Q: The target is acyl carrier protein from Phytoplasma: MIFNKIRDIIIMHKSSIRKEKITLETRLKEDLGLDSFDAVELVIQLENTFKIKINDEAMQQFKTIRDIVDYIQ
The starting binder is a nanobody, numbered sequentially: QVQLVETGGGLVQPGGSLRLSCTASGFISNILYLTWYRQAPGKQRELVAVINNRSGERNYTDSVRGRFTISRDNTKNMVYLQMNSLKPEDTAVYYCNVVTNSSWGQGTQVTVSS

Predicted complex (target, then binder):
Amino acid sequence: MIFNKIRDIIIMHKSSIRKEKITLETRLKEDLGLDSFDAVELVIQLENTFKIKINDEAMQQFKTIRDIVDYIQ
Amino acid sequence: QVQLVETGGGLVQPGGSLRLSCTASGFISNILYLTWYRQAPGKQRELVAVINNRSGERNYTDSVRGRFTISRDNTKNMVYLQMNSLKPEDTAVYYCNVVTNSSWGQGTQVTVSS
């Protein structure tokens, strides 16, 4: 399931984040506190896991977990 | 694709400094994230530093925070990494990149040896 994989990648990247706090509506910056270093690392892991490319325009549009799920689907 | 050429590496004693340069073949002004990575022998390549090209915000991996500074010059299509207070564990091949690239330059070797 795409959501579960994304959630697991985020938790592996930043282990202080509680699994139960992550929903489709969770905001990457405001709720999870992810900065630009986090963003670049997450994009790399997403690309490797899902075998896709994520360009700068897509990265700017990622505000919530749902945005990432919708991009991958 | 932007071709990237890294220079400025070398052999330096612990506590020393180096400034790495990265020359891009195309305009970097439209690229959101400019990055430096490093790869030590037998290890995976790791992200070291990021600069958000629009805001100027800089972020680093914990092991280099306070010692390394990423910067860029959009008019010269250059990315830089100032490395101060170098330690033996900083020994690696250093690569610049941009998120949109799928390929890497040859990198520049940094060796910190007592």

A: Every effect reported here is a prediction drawn from a computed structure, and neither structures nor outcomes have been measured.

Q: Say whether L32F with Y33D, both in the binder's CDR1, hurts or helps binding.

A: The pair hurts badly in the prediction, and no reliable binding arrangement emerges. In the starting design, L32 lies against target D56 and Q60, with a backbone hydrogen bond to D56, while Y33 covers target S36, V40 and M59. An aspartate may be unwelcome on that largely nonpolar patch near the acidic D56, though the bulkier F32 could also contribute.

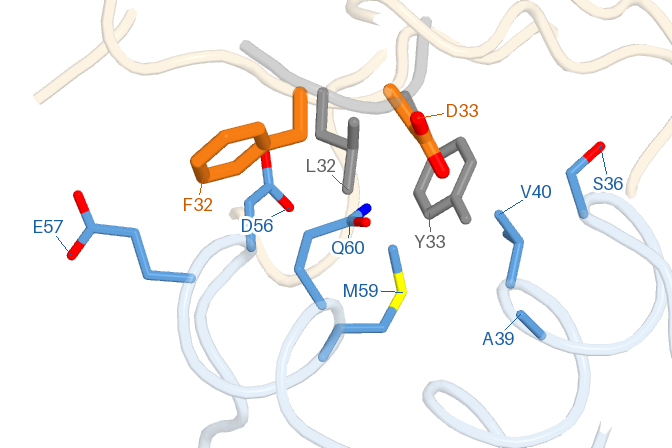
Binder edits Y33D and L32F near target V40, D56, M59 and Q60, with old side chains gray, new ones orange and target residues blue. Here and below, any dashes link polar atoms that lie close in one sampled model; the text follows the consensus of the predictions, so the two can differ.

Q: Does I31L with Y33R improve binding?

A: No, it's predicted to be roughly neutral, so the starting design stays. Binder position 31 only grazes target D56 either way. R33 keeps the contact with target M59, perhaps through its long aliphatic stem, but gives up S36 and V40. Binder N59 also loses its hydrogen bond to target S36. The contacts don't explain why these losses cost so little.

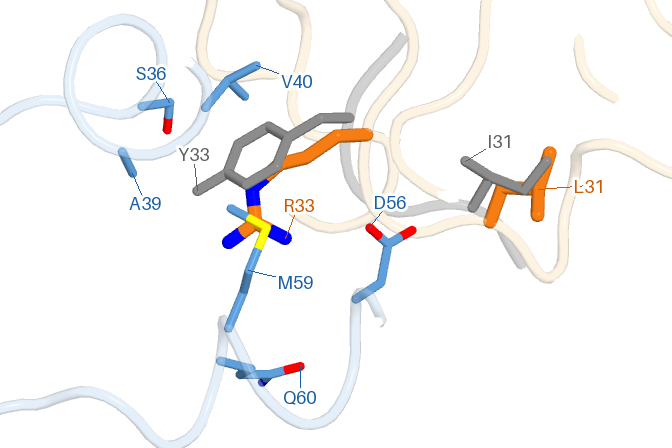
Binder edits Y33R and I31L, with target S36, V40, D56 and M59.

Q: Tell me if T100A, in CDR3, compromises binding.

A: It doesn't; it strengthens predicted binding, and this design becomes the running best. T100 only skims target K53, N55 and D56, whereas A100 rests against N55. Binder V99 now reaches N55 too, and binder S102 hydrogen-bonds to K53, although some packing on target S36 and V40 is lost. The smaller side chain probably lets CDR3 settle closer to this target loop.

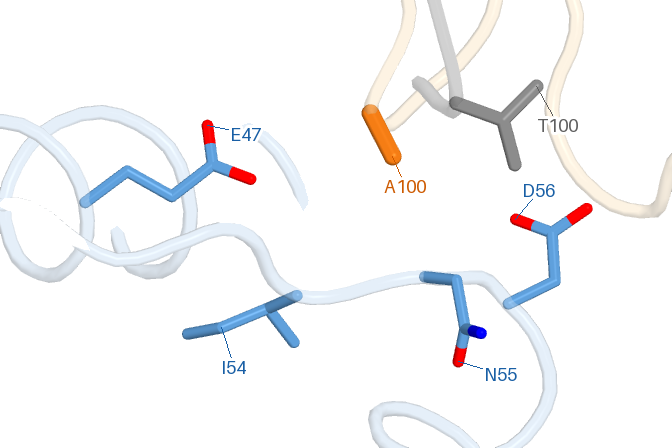
Binder edit T100A, with target E47, I54, N55 and D56.

Q: Would I31P with V99R strengthen the binder's grip?

A: No, the modelled grip weakens, and both edits are dropped. Binder V99 sits against target N55 and M59. R99 touches target V40 and M59, forms salt bridges with E47 and D56, and hydrogen-bonds to the I54 backbone, but binder S102 loses its bond to target K53. Burying a charge may cost more than the new partners repay. P31 still just brushes target D56, yet could distort CDR1.

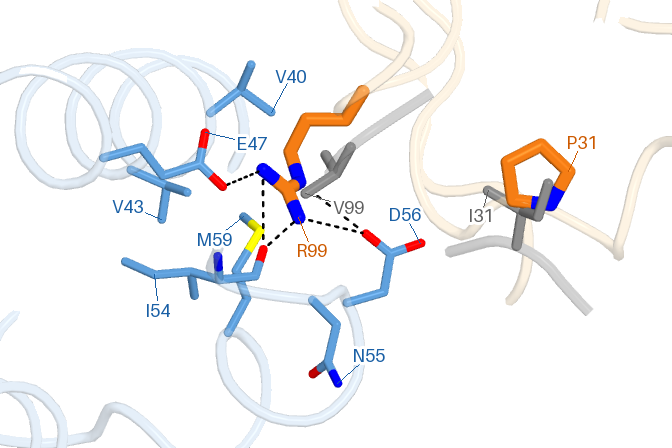
Binder edits V99R and I31P, with target V40, E47, I54, D56 and M59.

Q: Any binding penalty from L32H with V99L?

A: None; it's a predicted bonus, and both edits join T100A in the running best. H32 keeps leucine's contacts with target D56 and Q60 and adds a hydrogen bond to Q60, while binder R54 loses its own bond to that residue. L99 retains target N55 and M59 and extends to D56. A polar ring and a slightly longer hydrophobic side chain both seem to fit, but their contributions can't be separated.

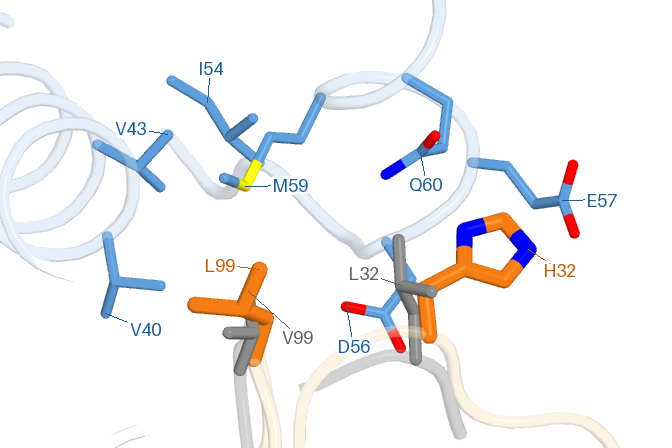
Binder edits V99L and L32H, with target D56, M59 and Q60.

Q: Does I31V on its own hurt or help?

A: It hurts predicted binding and isn't kept. Both side chains make only glancing contact with target D56, so direct packing doesn't explain the drop. Over in CDR3, binder S102 loses its hydrogen bond to target K53, which suggests that I31 may help position the binding loops indirectly.

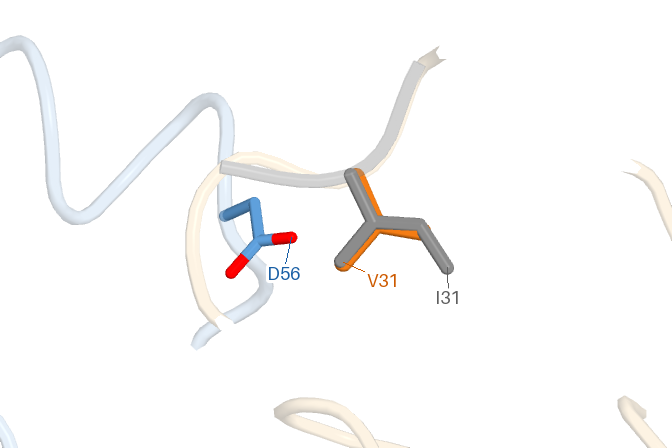
Binder edit I31V beside target D56.

Q: Is binding improved by Y33R with V50Y?

A: No, predicted binding is far worse, with no dependable placement on the target. In the running best, Y33 covers target S36, V40 and M59, and V50 in CDR2 sits against target F37 and V40. A tyrosine may be too large for that hydrophobic spot. Y33R was tolerated earlier, which casts suspicion on V50Y, but that was in a different background.

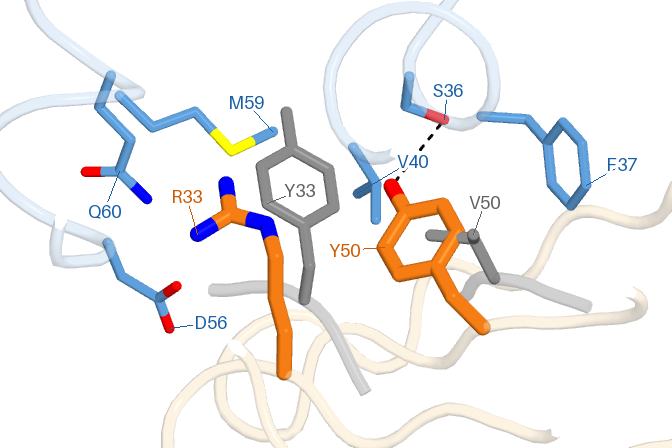
Binder edits Y33R and V50Y, with target S36, F37, V40 and M59.

Q: Tell me if I31V with Y33F compromises binding.

A: Yes, modelled binding is severely compromised. V31 remains at the fringe of target D56. F33, lacking tyrosine's hydroxyl, still meets target S36 and M59 but loses V40, and binder L99 comes away from M59. Since I31V alone does less harm, Y33F probably adds to the damage, perhaps by loosening the hydrophobic packing.

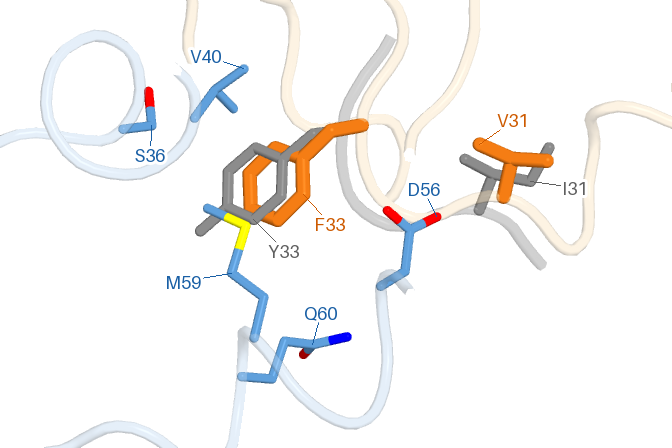
Binder edits Y33F and I31V, with target S36, V40, D56 and M59.

Q: Would I31R with Y33T tighten the grip?

A: No, the predicted grip is weaker. R31 hardly reaches target D56, despite the opposite charges. T33 keeps target V40, loses S36 and M59, and hydrogen-bonds to D56 through both backbone and side chain. Binder CDR2 gains hydrogen bonds to target D35, S36 and Q60, while binder H32 leaves Q60. The extra polar contacts apparently don't make up for the lost packing.

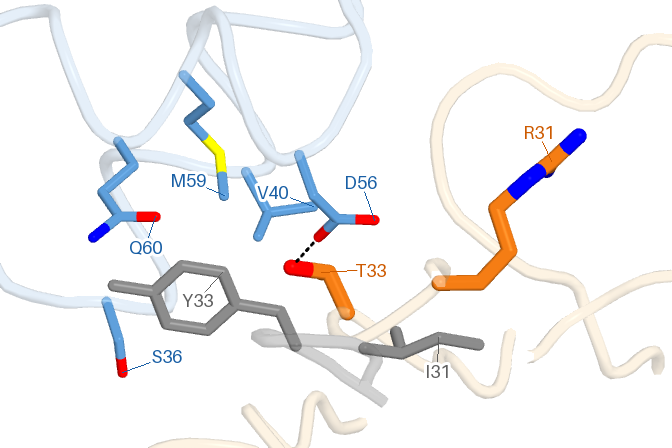
Binder edits Y33T and I31R, with target S36, V40, D56, M59 and Q60.

Q: Is there a binding penalty from N30Y?

A: None is predicted, and no bonus either, so the running best is unchanged. Neither asparagine nor tyrosine at this CDR1 position makes lasting contact with the target, so the added ring seems to have nothing to lean on.

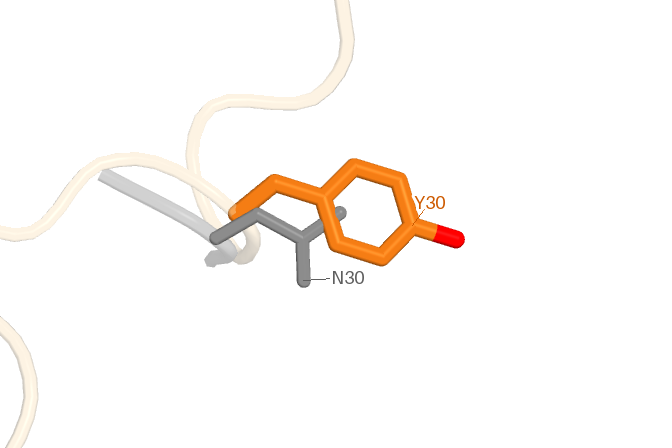
Binder edit N30Y, with no target residue close enough to be drawn.

Q: Say whether H32L with T35L hurts or helps.

A: Neither, by the prediction, and the pair isn't adopted. Returning to L32 removes the hydrogen bond to target Q60 but preserves the other contacts with D56 and Q60. In CDR1, L35 rests on target V40, which T35 only skims. Meanwhile binder Y33 loses target S36, and binder L99 loses N55 and M59. The gain at V40 may simply offset these losses.

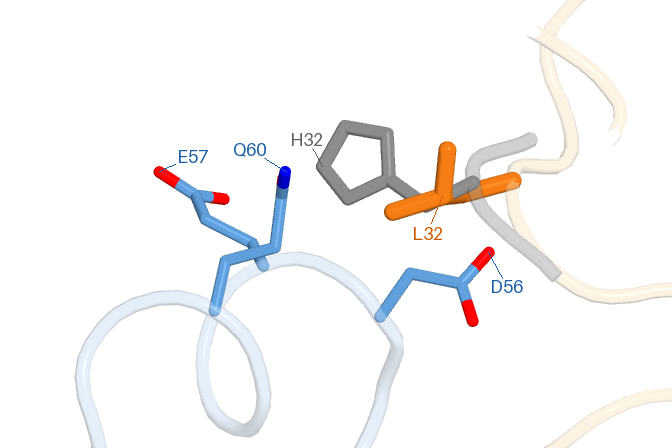
Binder edit H32L, with target D56, E57 and Q60.

Q: Does N59L with S102G improve binding?

A: No, predicted binding is much worse, and the binder shifts on the target. In CDR2, N59 lies against target D35 and F37 and hydrogen-bonds to S36. L59 instead makes only packing contacts, with S36, F37 and V40. G102 has no side chain to keep the bond to target K53. Binder H32 also leaves target Q60 and meets N55. The two lost polar anchors may have held the binder in register, though neither edit is tested alone.

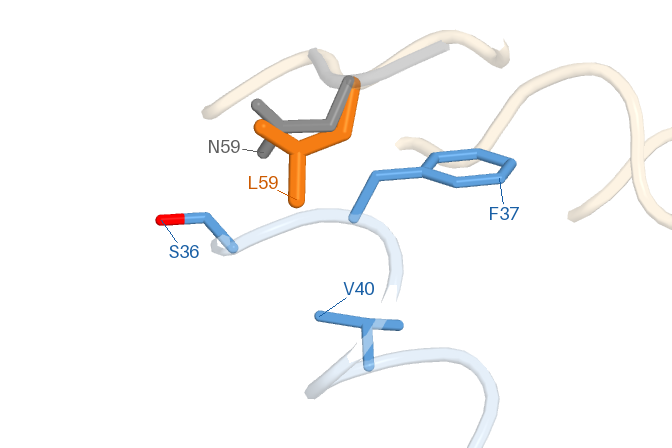
Binder edit N59L with target S36, F37 and V40, the old binder laid onto the new pose.

Q: Tell me whether Y33S with A100V compromises binding.

A: Yes, heavily, and the prediction settles on no trustworthy complex. Serine is probably too short to cover target S36, V40 and M59 as Y33 does. Valine restores a branched side chain where binder A100 meets target N55, much like the less favorable threonine. Either change could be responsible.

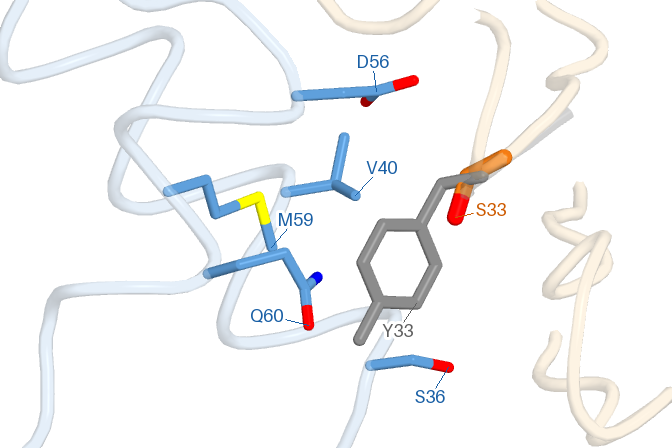
Binder edit Y33S with target S36, V40 and M59, the variant laid onto the earlier design's pose.

Q: Would Y33F with V50G strengthen the grip?

A: No, the computed grip is far weaker, and the binder's position is too uncertain to read contacts from. Glycine removes the side chain that rests on target F37 and V40, possibly leaving a cavity. Y33F could compound that, since it loses target V40 when paired with I31V.

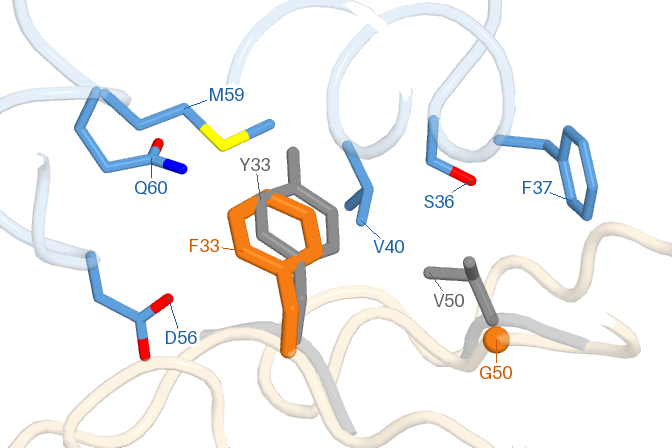
Binder edits Y33F and V50G with target S36, F37, V40 and M59, the variant laid onto the earlier design's pose.

Q: Any binding penalty from L99Y?

A: Yes, a large predicted penalty. Y99 keeps leucine's contacts with target D56 and M59, swaps N55 for V43, and hydrogen-bonds to the I54 backbone. Binder S102 loses its bond to target K53, as it does in the V99R trial. A bulky side chain here may find new partners at the cost of displacing the rest of CDR3.

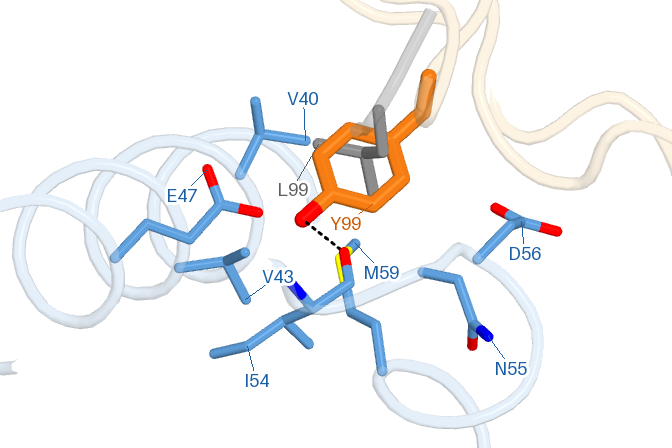
Binder edit L99Y, with target V43, I54, N55, D56 and M59.

Q: Does I31H with Y33I hurt or help?

A: It hurts greatly in the prediction. H31, like isoleucine, scarcely meets target D56. I33 keeps target M59, gives up S36 and V40, and gains packing and a backbone hydrogen bond with D56. Binder H32 loses its hold on target Q60, while binder N59 trades packing on target D35 for a hydrogen bond. This trial alone can't say which edit does the harm.

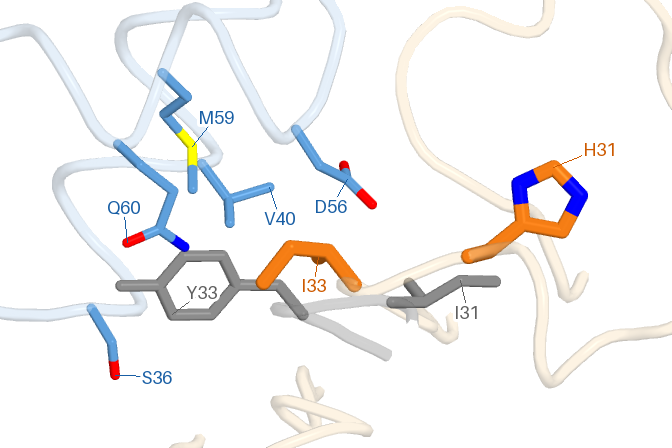
Binder edits Y33I and I31H, with target S36, V40, D56, M59 and Q60.

Q: Does Y33I with R54P improve binding?

A: Yes, predicted binding improves, and both edits are carried forward. I33 again trades target S36 and V40 for a backbone hydrogen bond to D56, while keeping M59. This time binder T35 and L99 take up V40, and binder H32 swaps its hydrogen bond to target Q60 for another to D56. Binder position 54 makes no persistent contact before or after, so proline may act by shaping CDR2. Y33I's opposite outcomes suggest that its value depends on the accompanying edit.

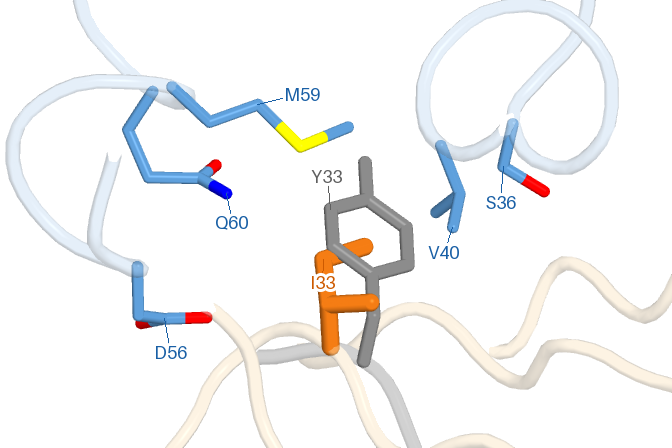
Binder edit Y33I, with target S36, V40, D56, M59 and Q60.

Q: Which design is best overall?

A: The one carrying L32H, Y33I, R54P, V99L and T100A. It has a confidently modelled interface and is predicted to bind far better than the start.
Its sequence is: QVQLVETGGGLVQPGGSLRLSCTASGFISNIHILTWYRQAPGKQRELVAVINNPSGERNYTDSVRGRFTISRDNTKNMVYLQMNSLKPEDTAVYYCNVLANSSWGQGTQVTVSS

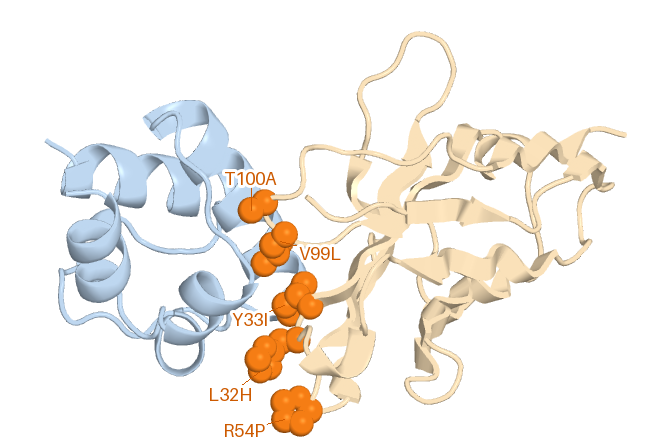
The whole final complex, with the target pale blue, the binder pale orange and side chains that differ from the start as orange spheres.

Q: What does this target want from a binder?

A: The predictions favor medium-sized hydrophobic side chains over target F37, V40 and M59. Binder L47 and V50 cover the first two, I33 meets M59, and L99 spans V40 and M59. Binder T35, Y37 and T61 add packing on target V40, I44 and F37, respectively.

Around that core, they favor polar anchors: binder H32 and the I33 backbone to target D56, binder N59 to target D35 and S36, binder E57 to the target S36 backbone, and binder S102 to target K53. A small residue at binder position 100 suits the loop at target N55.

They argue against tyrosine at binder position 99 and against shortening I31. More tentatively, because the edits come in pairs, they disfavor arginine at 99, much larger or smaller residues at 50, aspartate, serine, threonine or phenylalanine at 33, and removing the polar side chains at 59 and 102. Extra hydrogen bonds or salt bridges don't ensure better predicted binding when existing contacts are lost along the way.